# Antibody Fv variants against a Pseudomonas LprI-like protein

The surface covered by the modelled antibody Fv was almost entirely helical, with a mix of charged, polar and nonpolar side chains. It belonged to the target, a lysozyme inhibitor LprI-like N-terminal domain-containing protein from Pseudomonas. All structures and binding effects here came from computation, not measurement.

Target sequence: MKVAMSGLLLLLGSTLVHAESAAFGSCMKAAQTTASMSECSQAELKREDARLNQAYKQAMASLEPAQQGKLRDAQRLWLKYRDANCALYYTLTGGTLDILNGGACTLDMTKARADELAGLPEH

Starting Fv: VH: QVQLVQSGAEVKKPGASVKVSCKASGYTFTDRPMHWVRQAPGQGLEWVGWIPPFYEDTFYAQKFRGRVTMTRDTSISTAYMELSRLRSDDTAVYYCARDLSLSFPHFFGYWGRGTLVTVSS VL: QAVLTQPPSVSGAPGQRVTISCTGSSSNIGAGYLVHWYQQLPGTAPKLLIYGNDLRPSGVPDRFSGSKSGTSASLAITGLQAEDEADYYCQSYDPSLDSVVFGGGTQLTVL

This is the structural model for those sequences.
């Protein structure tokens, strides 16, 4: 039964669930430990980081030099903000689950930024 | 197996510049940030800065800003650190270190063997 | 000066337990930034020993353990062995300094 694929595509007509890759879903289903779940999150973050970097490059290519400087400055601040914001979640339990909580925060913020930058050339 | 191979020892005079290389293998070079950490003889570890895997922008520790430049050549999987206007207190072993996490706080699972830079008059 | 404070040296006999402290502040460890530990054998590069306060990488024996409380962290080594004689560094992040920060290092001697 391709429950994960069927459920994601059909039940979520809100393809917002497709924001979770099939590879991530399969990895998490197989994961048995906090360490293996963290590996799944890191693999998904790697994919979303690559998407963010491509969106950043495309956005920069669409901008004049002065606007490019503004985007570069904003991206530097966003990286620091993401990491400071997600540091909160690293304190939630004091144990191994903190890696998962911080990782989830980082992943979600990276996805959102990639979407934001991908939309920039459309304006 | 991940390997970080650094360039050989350098001897420099005060005021000169040095460029240390770090060739990576065993992983996709653009997947992880590269950090630089130094250790003066008989001293502790000191972070110099890092270069994100995909961005043109770098992050340097405050004391090195204006003197350090970190670059990369993705076609040969090599990272570089250049330090200018060298002083005798820049004498240290310079390590490249690969980040194991894409989120803060960073931690370093793989280290090069180090490059000794000696600055003497 | 190192941002994180470690004792300069500790010692113990084979089979004993030792702890190495790492004291930070409310701007780093106390703000929720994780603590990592490195072992450096003489003449070698540092090796990751503990990450995320208390997680061990593959290949690190379970006699090494980490903990964090408030603004401080601790590395515990049980069942001391001669090969544990090394320098040990803690590491975190401090956003007020915009920097990765290390402790000053602790030299462990096994007597």
């Amino acid at each position: 039964m391709k429950v994960a694929m069927s459920g994601l595509l059909l039940l979520l007509g809100s393809t917002l669930v497709h924001a979770e890759s099939a590879a991530f879903g399969s990895c998490m289903k197989a994961a048995q430990t906090t360490a293996s779940m963290s590996e799944c999150s890191q693999a998904e973050l790697k994919r979303e980081d690559a998407r963010l970097n491509q969106a950043y490059k495309q956005a920069m290519a669409s901008l004049e030099p002065a606007q490019q400087g503004k985007l570069r400055d904003a991206q530097r601040l966003w990286l620091k903000y993401r990491d400071a914001n997600c540091a909160l979640y690293y304190t939630l339990t004091g144990g191994t689950l903190d890696i998962l909580n911080g990782g989830a925060c980082t992943l979600d913020m990276t996805k959102a930024r990639a979407d934001e930058l991908a939309g920039l050339p459309e304006h | 197996q991940v390997q970080l191979v650094q360039s050989g020892a350098e001897v420099k005079k005060p005021g000169a510049s040095v460029k240390v290389s770090c060739k990576a293998s065993g992983y996709t070079f653009t997947d992880r940030p590269m950090h630089w950490v130094r250790q003066a003889p008989g001293q502790g570890l000191e972070w110099v800065g890092w270069i994100p895997p995909f961005y043109e922008d770098t992050f340097y520790a405050q004391k090195f800003r204006g003197r350090v430049t970190m670059t990369r050549d993705t076609s040969i999987s090599t990272a570089y650190m250049e330090l200018s206007r060298l002083r005798s207190d820049d004498t240290a072993v310079y390590y490249c270190a690969r980040d194991l996490s894409l989120s803060f706080p960073h931690f370093f699972g793989y280290w090069g063997r180090g490059t000794l830079v000696t600055v003497s008059s | 000066q190192a941002v994180l404070t470690q004792p300069p040296s500790v010692s113990g006999a084979p089979g004993q337990r030792v702890t190495i402290s790492c004291t930070g502040s409310s701007s780093n460890i106390g703000a929720g930034y994780l603590v990592h530990w490195y072992q450096q054998l003489p003449g070698t590069a540092p090796k990751l020993l503990i990450y995320g306060n208390d997680l061990r990488p593959s290949g690190v024996p379970d006699r090494f353990s980490g903990s964090k409380s408030g603004t401080s962290a601790s590395l515990a080594i049980t069942g001391l062995q001669a090969e544990d004689e090394a320098d040990y560094y803690c590491q975190s992040y401090d956003p007020s300094l915009d920097s990765v920060v290390f402790g000053g290092g602790t030299q462990l001697t096994v007597l």

H: and L: mark the binder's heavy and light chains, and target residues carry no prefix. Numbering is sequential along each chain. Each variant was made from, and compared with, the best design so far, called the parent sequence.

(1) H:Y55Q, applied to the starting Fv, yielded a looser predicted binder. The edit replaced an aromatic ring in CDR-H2 with a flexible amide. Neither version could be placed reliably on the target, so contacts could not explain the loss. H:Tyr55 stayed.

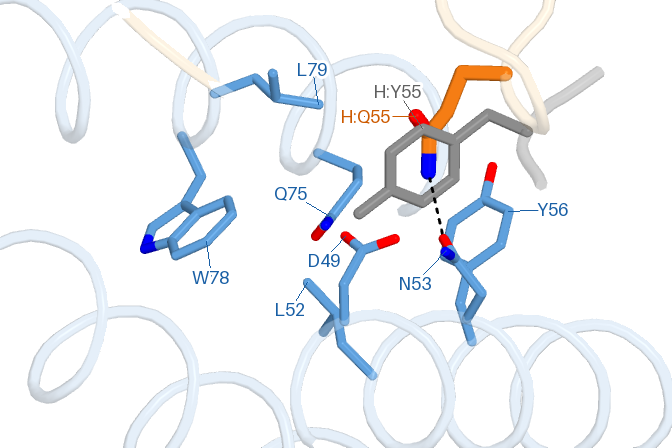
H:Y55Q near target Asn53, Tyr56, Gln75 and Leu79, with the old side chain gray, the new one orange and target residues blue. Throughout, dashed lines are the polar contacts of just the one model drawn; the text goes by what most predictions agree on, which may be fewer bonds.

(2) The H:D31T variant was predicted to bind less avidly than the parent sequence. Threonine removed a negative charge from CDR-H1, but the binding geometry was uncertain before and after, leaving the cause open. H:Asp31 was retained.

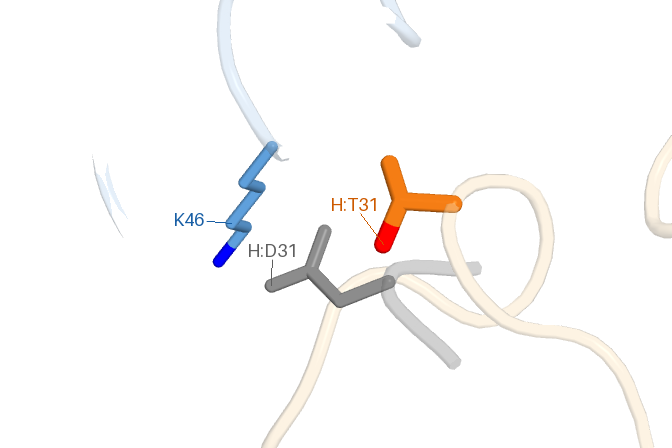
H:D31T shown with target Lys46.

(3) According to the model, H:F104W likely diminished binding. It enlarged an aromatic side chain in CDR-H3, again without a dependable complex to interpret. H:Phe104 was kept.

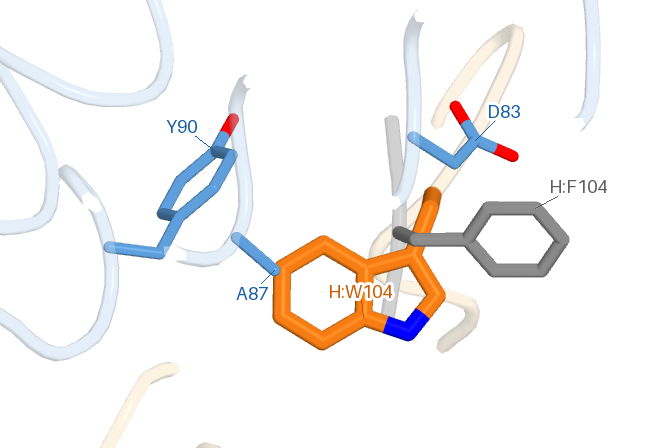
H:F104W shown with target Asp83, Ala87 and Tyr90.

(4) Versus the parent sequence, H:S101W was computed to bind far better. With serine at this CDR-H3 position, the Fv had no well-defined placement. With tryptophan it had one, and the indole lay against Ser38, Gln42 and Tyr90. The broad ring probably supplied an anchor on the helical surface that serine was too small to provide. This variant became the parent sequence.

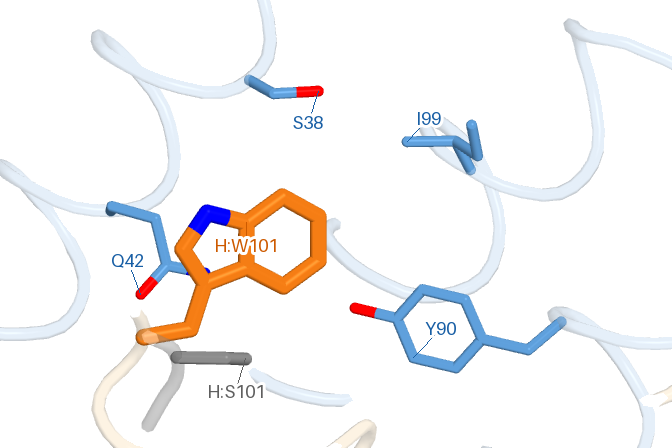
H:S101W shown with target Ser38, Gln42, Tyr90 and Ile99.

(5) Engineered into the parent sequence, H:P105L greatly loosened predicted binding. H:Pro105 in CDR-H3 had rested against Tyr90, whereas the leucine variant could no longer be positioned with confidence. Proline both stacks well on aromatic rings and restricts the backbone, so the edit may have disturbed a contact and the loop's shape at once. The proline stayed.

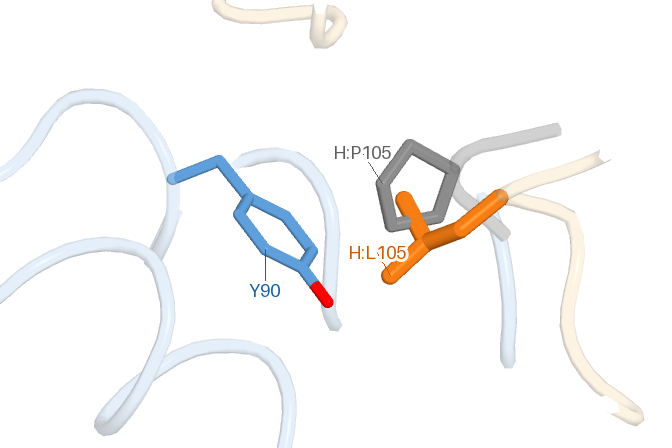
H:P105L shown with target Tyr90.

(6) Modelled binding after H:P52N improved greatly. Both residues only grazed Leu79 from CDR-H2, and the contacts changed elsewhere. H:Tyr55 gained a backbone hydrogen bond to Arg76, and H:Asp57 formed a salt bridge with Lys80, which H:Phe59 ceased to touch. H:Asp31 lost its packing and salt bridge with Lys46 and came near the like-charged Asp49. Replacing the rigid proline may have let CDR-H2 settle into polar contacts that outweighed those costs. The edit was carried forward.

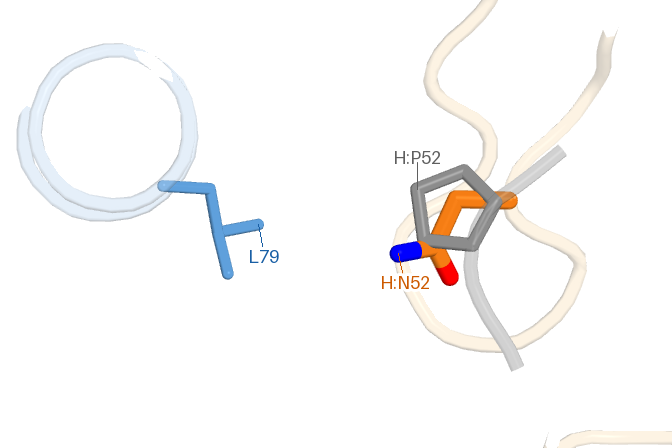
H:P52N shown with target Leu79.

(7) H:W101G yielded a looser binder in the prediction. The CDR-H3 tryptophan had been in contact with Gln42, Tyr90 and Ile99, while glycine scarcely reached Gln42, and neighbouring H:Leu102 lost its contact with Lys46. In the light chain, L:Tyr51 met Ile99, L:Gly52 made a backbone hydrogen bond to Thr96, and L:Asn53 hydrogen-bonded to the Gly94 backbone. These gains apparently did not make up for the missing ring, and H:Trp101 remained.

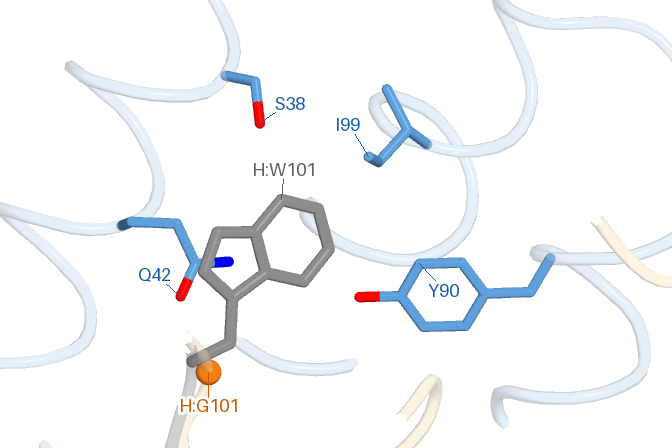
H:W101G shown with target Ser38, Gln42, Tyr90 and Ile99.

(8) The H:W101Y variant was expected to bind about as well as the parent sequence. Tyrosine kept the packing on Gln42 and added a hydrogen bond to Ser38, but gave up Tyr90 and Ile99. L:Tyr51 picked up Ile99, and L:Gly52 gained a backbone hydrogen bond to Thr96. Since both light-chain contacts had also appeared with glycine, tyrosine's own ring and hydroxyl were the likelier compensation. The parent sequence kept tryptophan.

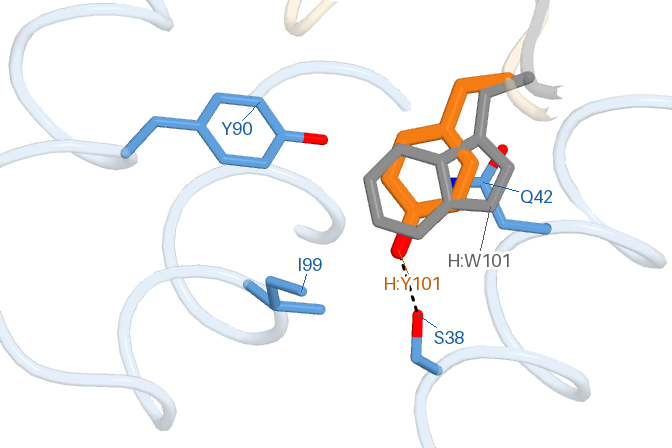
H:W101Y shown with target Ser38, Gln42, Tyr90 and Ile99.

(9) By the model's account, H:L102M likely had little effect on binding. H:Leu102 in CDR-H3 lay against Leu45 and Lys46. Methionine kept both and reached Asp49, while L:Gly52 gained a backbone hydrogen bond to Thr96. Either nonpolar side chain seemed adequate for a patch offering a leucine and the hydrocarbon stem of a lysine. The edit was not adopted.

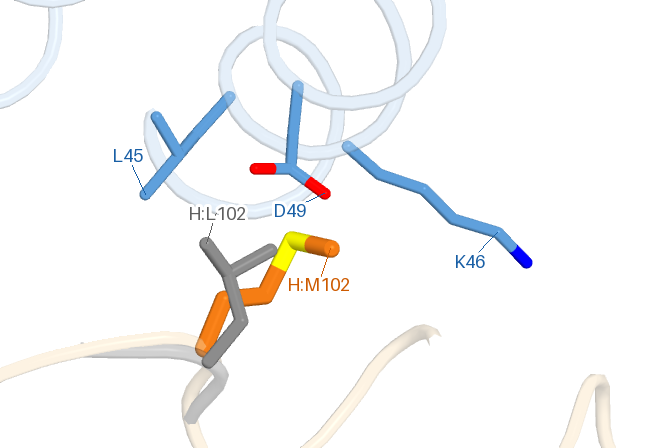
H:L102M shown with target Leu45, Lys46 and Asp49.

(10) Versus the parent sequence, L:L55W was predicted to bind about equally well. L:Leu55 in CDR-L2 touched Ala35 and Ile99, and tryptophan extended this to Thr34 and Ser38. The site had room for a larger residue, but leucine may already have covered its useful nonpolar surface. Leucine stayed.

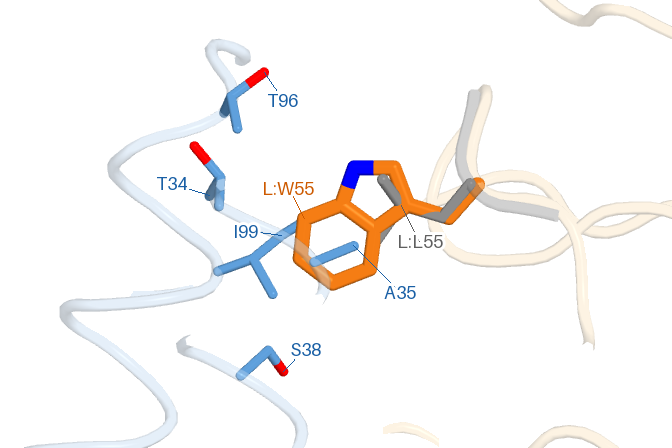
L:L55W shown with target Thr34, Ala35, Ser38 and Ile99.

(11) Introduced into the parent sequence, H:L102D loosened computed binding. Aspartate still touched Leu45, but lost leucine's contact with Lys46 and sat against Asp49. Although H:Asp31 was no longer close to Asp49, the edit put another carboxylate there. Repulsion and the loss of nonpolar surface could explain why aspartate fared worse than leucine when methionine had not. The edit was dropped.

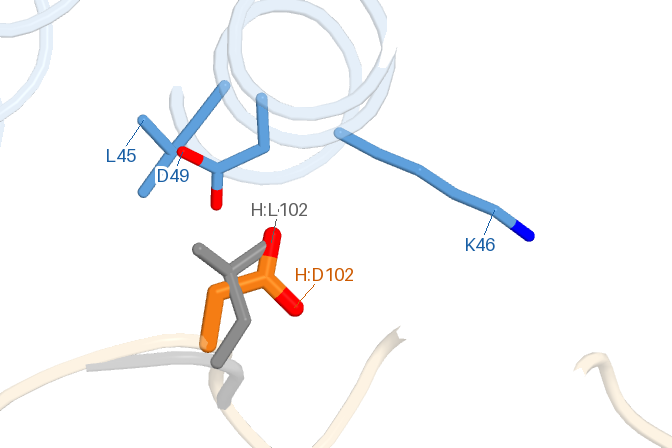
H:L102D shown with target Leu45, Lys46 and Asp49.

(12) Predicted binding after L:L34F remained comparable. L:Leu34 in CDR-L1 leaned on Ile99, and phenylalanine kept that contact while reaching Tyr90 and Asp98. The hydrophobic contact common to both may have been what mattered, since the wider footprint brought no clear benefit. The parent sequence was unchanged.

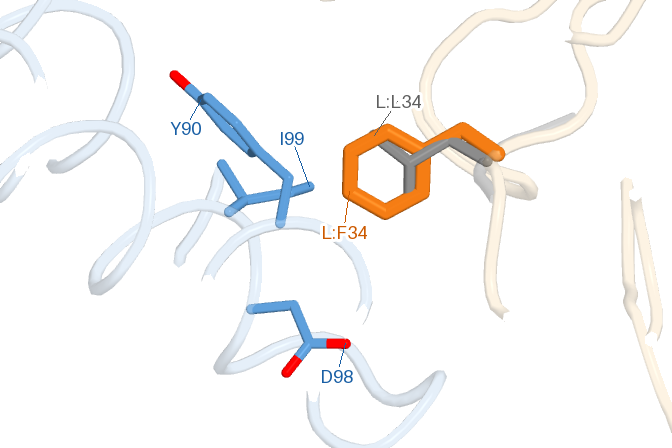
L:L34F shown with target Tyr90, Asp98 and Ile99.

(13) L:D54Y yielded a binder modelled as equivalent to the parent sequence. L:Asp54 in CDR-L2 only brushed Thr96, whereas tyrosine packed against it. Exchanging a charge for a ring with so little effect suggested a tolerant position at the rim of the interface. Aspartate was retained.

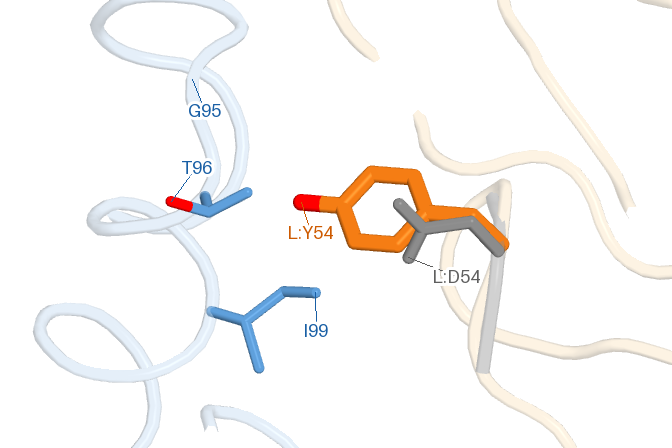
L:D54Y shown with target Gly95, Thr96 and Ile99.

(14) The H:F54L variant was expected to bind less avidly than the parent sequence. H:Phe54 in CDR-H2 spanned Asn53, Tyr56 and Lys57, but leucine reached only Asn53. A new hydrogen bond from H:Asp31 to Asn53 did not offset the loss. This patch appeared to need the reach and flat face of a ring, beyond hydrophobicity alone. Phenylalanine stayed.

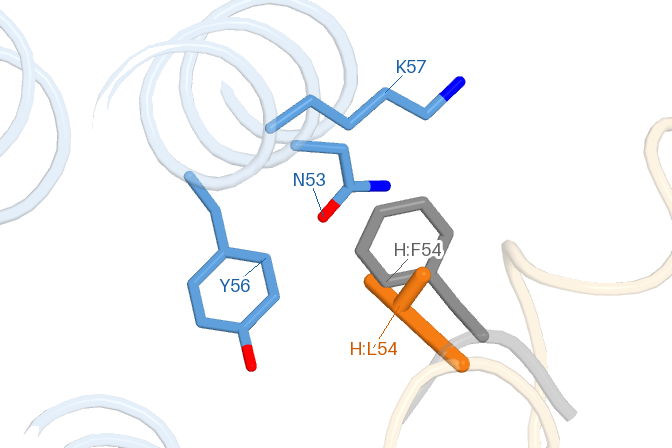
H:F54L shown with target Asn53, Tyr56 and Lys57.

(15) The model indicated that H:P33Y likely enhanced binding. H:Pro33 in CDR-H1 had no consistent contact with the target, and tyrosine only skimmed Asp83. So light a touch did not explain the gain, though a change in loop shape or support was possible. The edit joined the parent sequence.

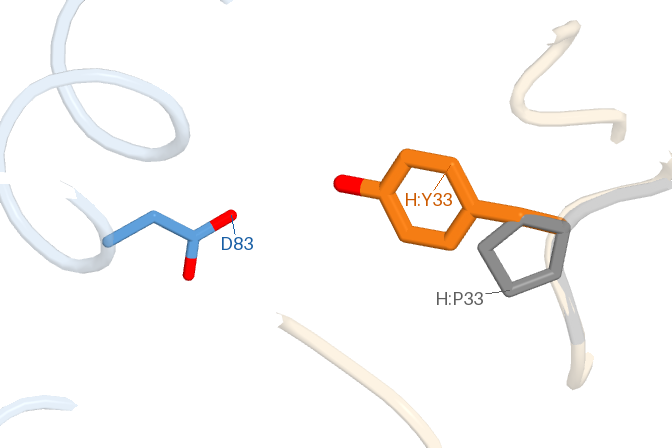
H:P33Y shown with target Asp83.

(16) Versus the parent sequence, L:A31G was computed to bind about equally well. Alanine and glycine each made only glancing contact with Thr91 from CDR-L1, so the methyl group probably contributed little. Alanine was kept.

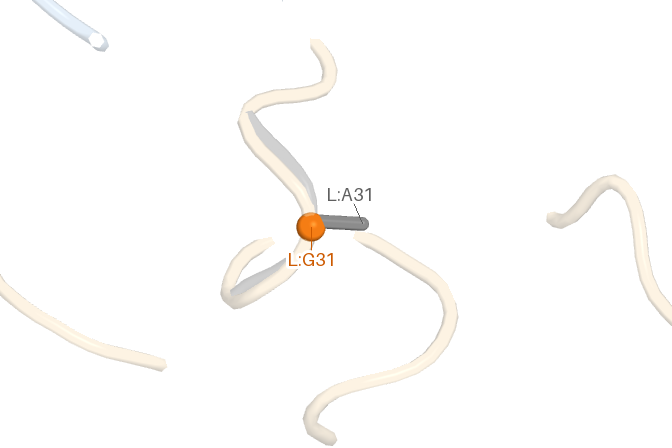
L:A31G, with no target residue close enough to be drawn.

The best design overall was H:P33Y + H:P52N + H:S101W. It was predicted to bind far better than the starting Fv, and its interface was modelled with confidence.

Final Fv: VH: QVQLVQSGAEVKKPGASVKVSCKASGYTFTDRYMHWVRQAPGQGLEWVGWINPFYEDTFYAQKFRGRVTMTRDTSISTAYMELSRLRSDDTAVYYCARDLWLSFPHFFGYWGRGTLVTVSS VL: QAVLTQPPSVSGAPGQRVTISCTGSSSNIGAGYLVHWYQQLPGTAPKLLIYGNDLRPSGVPDRFSGSKSGTSASLAITGLQAEDEADYYCQSYDPSLDSVVFGGGTQLTVL

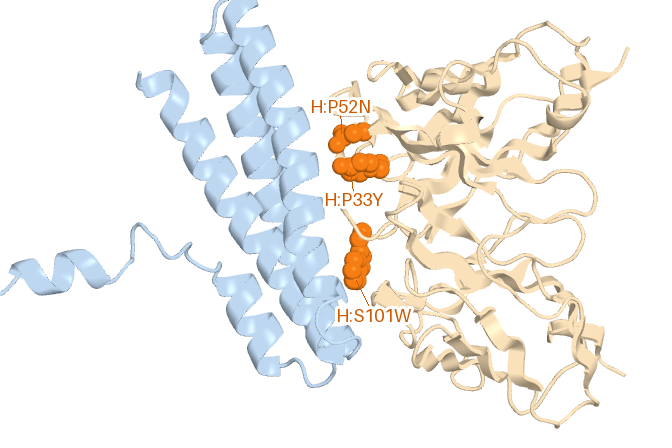
The whole final complex, with the target pale blue, the binder pale orange and side chains that differ from the start as orange spheres.

For this target, the predictions favored an interface carried mainly by CDR-H3 and CDR-H2. In CDR-H3, that meant an aromatic residue at H:101 against Gln42, either tryptophan or tyrosine, and a nonpolar one at H:102 by Lys46, either leucine or methionine. H:Phe104 covered Asp83, Ala87 and Tyr90, and H:Trp101 and H:Pro105 also gathered around Tyr90.

In CDR-H2, the predictions favored two aromatic residues. H:Phe54 lay across Asn53, Tyr56 and Lys57, while H:Tyr55 packed against Tyr56, Gln75 and Leu79 and hydrogen-bonded to Asn53 and Gln75. Backbone hydrogen bonds from H:Tyr55 and H:Glu56 to Arg76, and the salt bridge from H:Asp57 to Lys80, completed this patch. Asparagine at H:52 and tyrosine at H:33 in CDR-H1 were preferred to proline despite little direct contact. In the light chain, leucines at L:34 and L:55 sufficed against Ile99 and Ala35, and extra bulk brought no predicted gain.

The predictions argued against very small residues at H:101, a negative charge at H:102 beside Asp49, and loss of the rings at H:54 or H:55. They also disfavored threonine at H:31, tryptophan at H:104 and, most strongly, leucine in place of H:Pro105.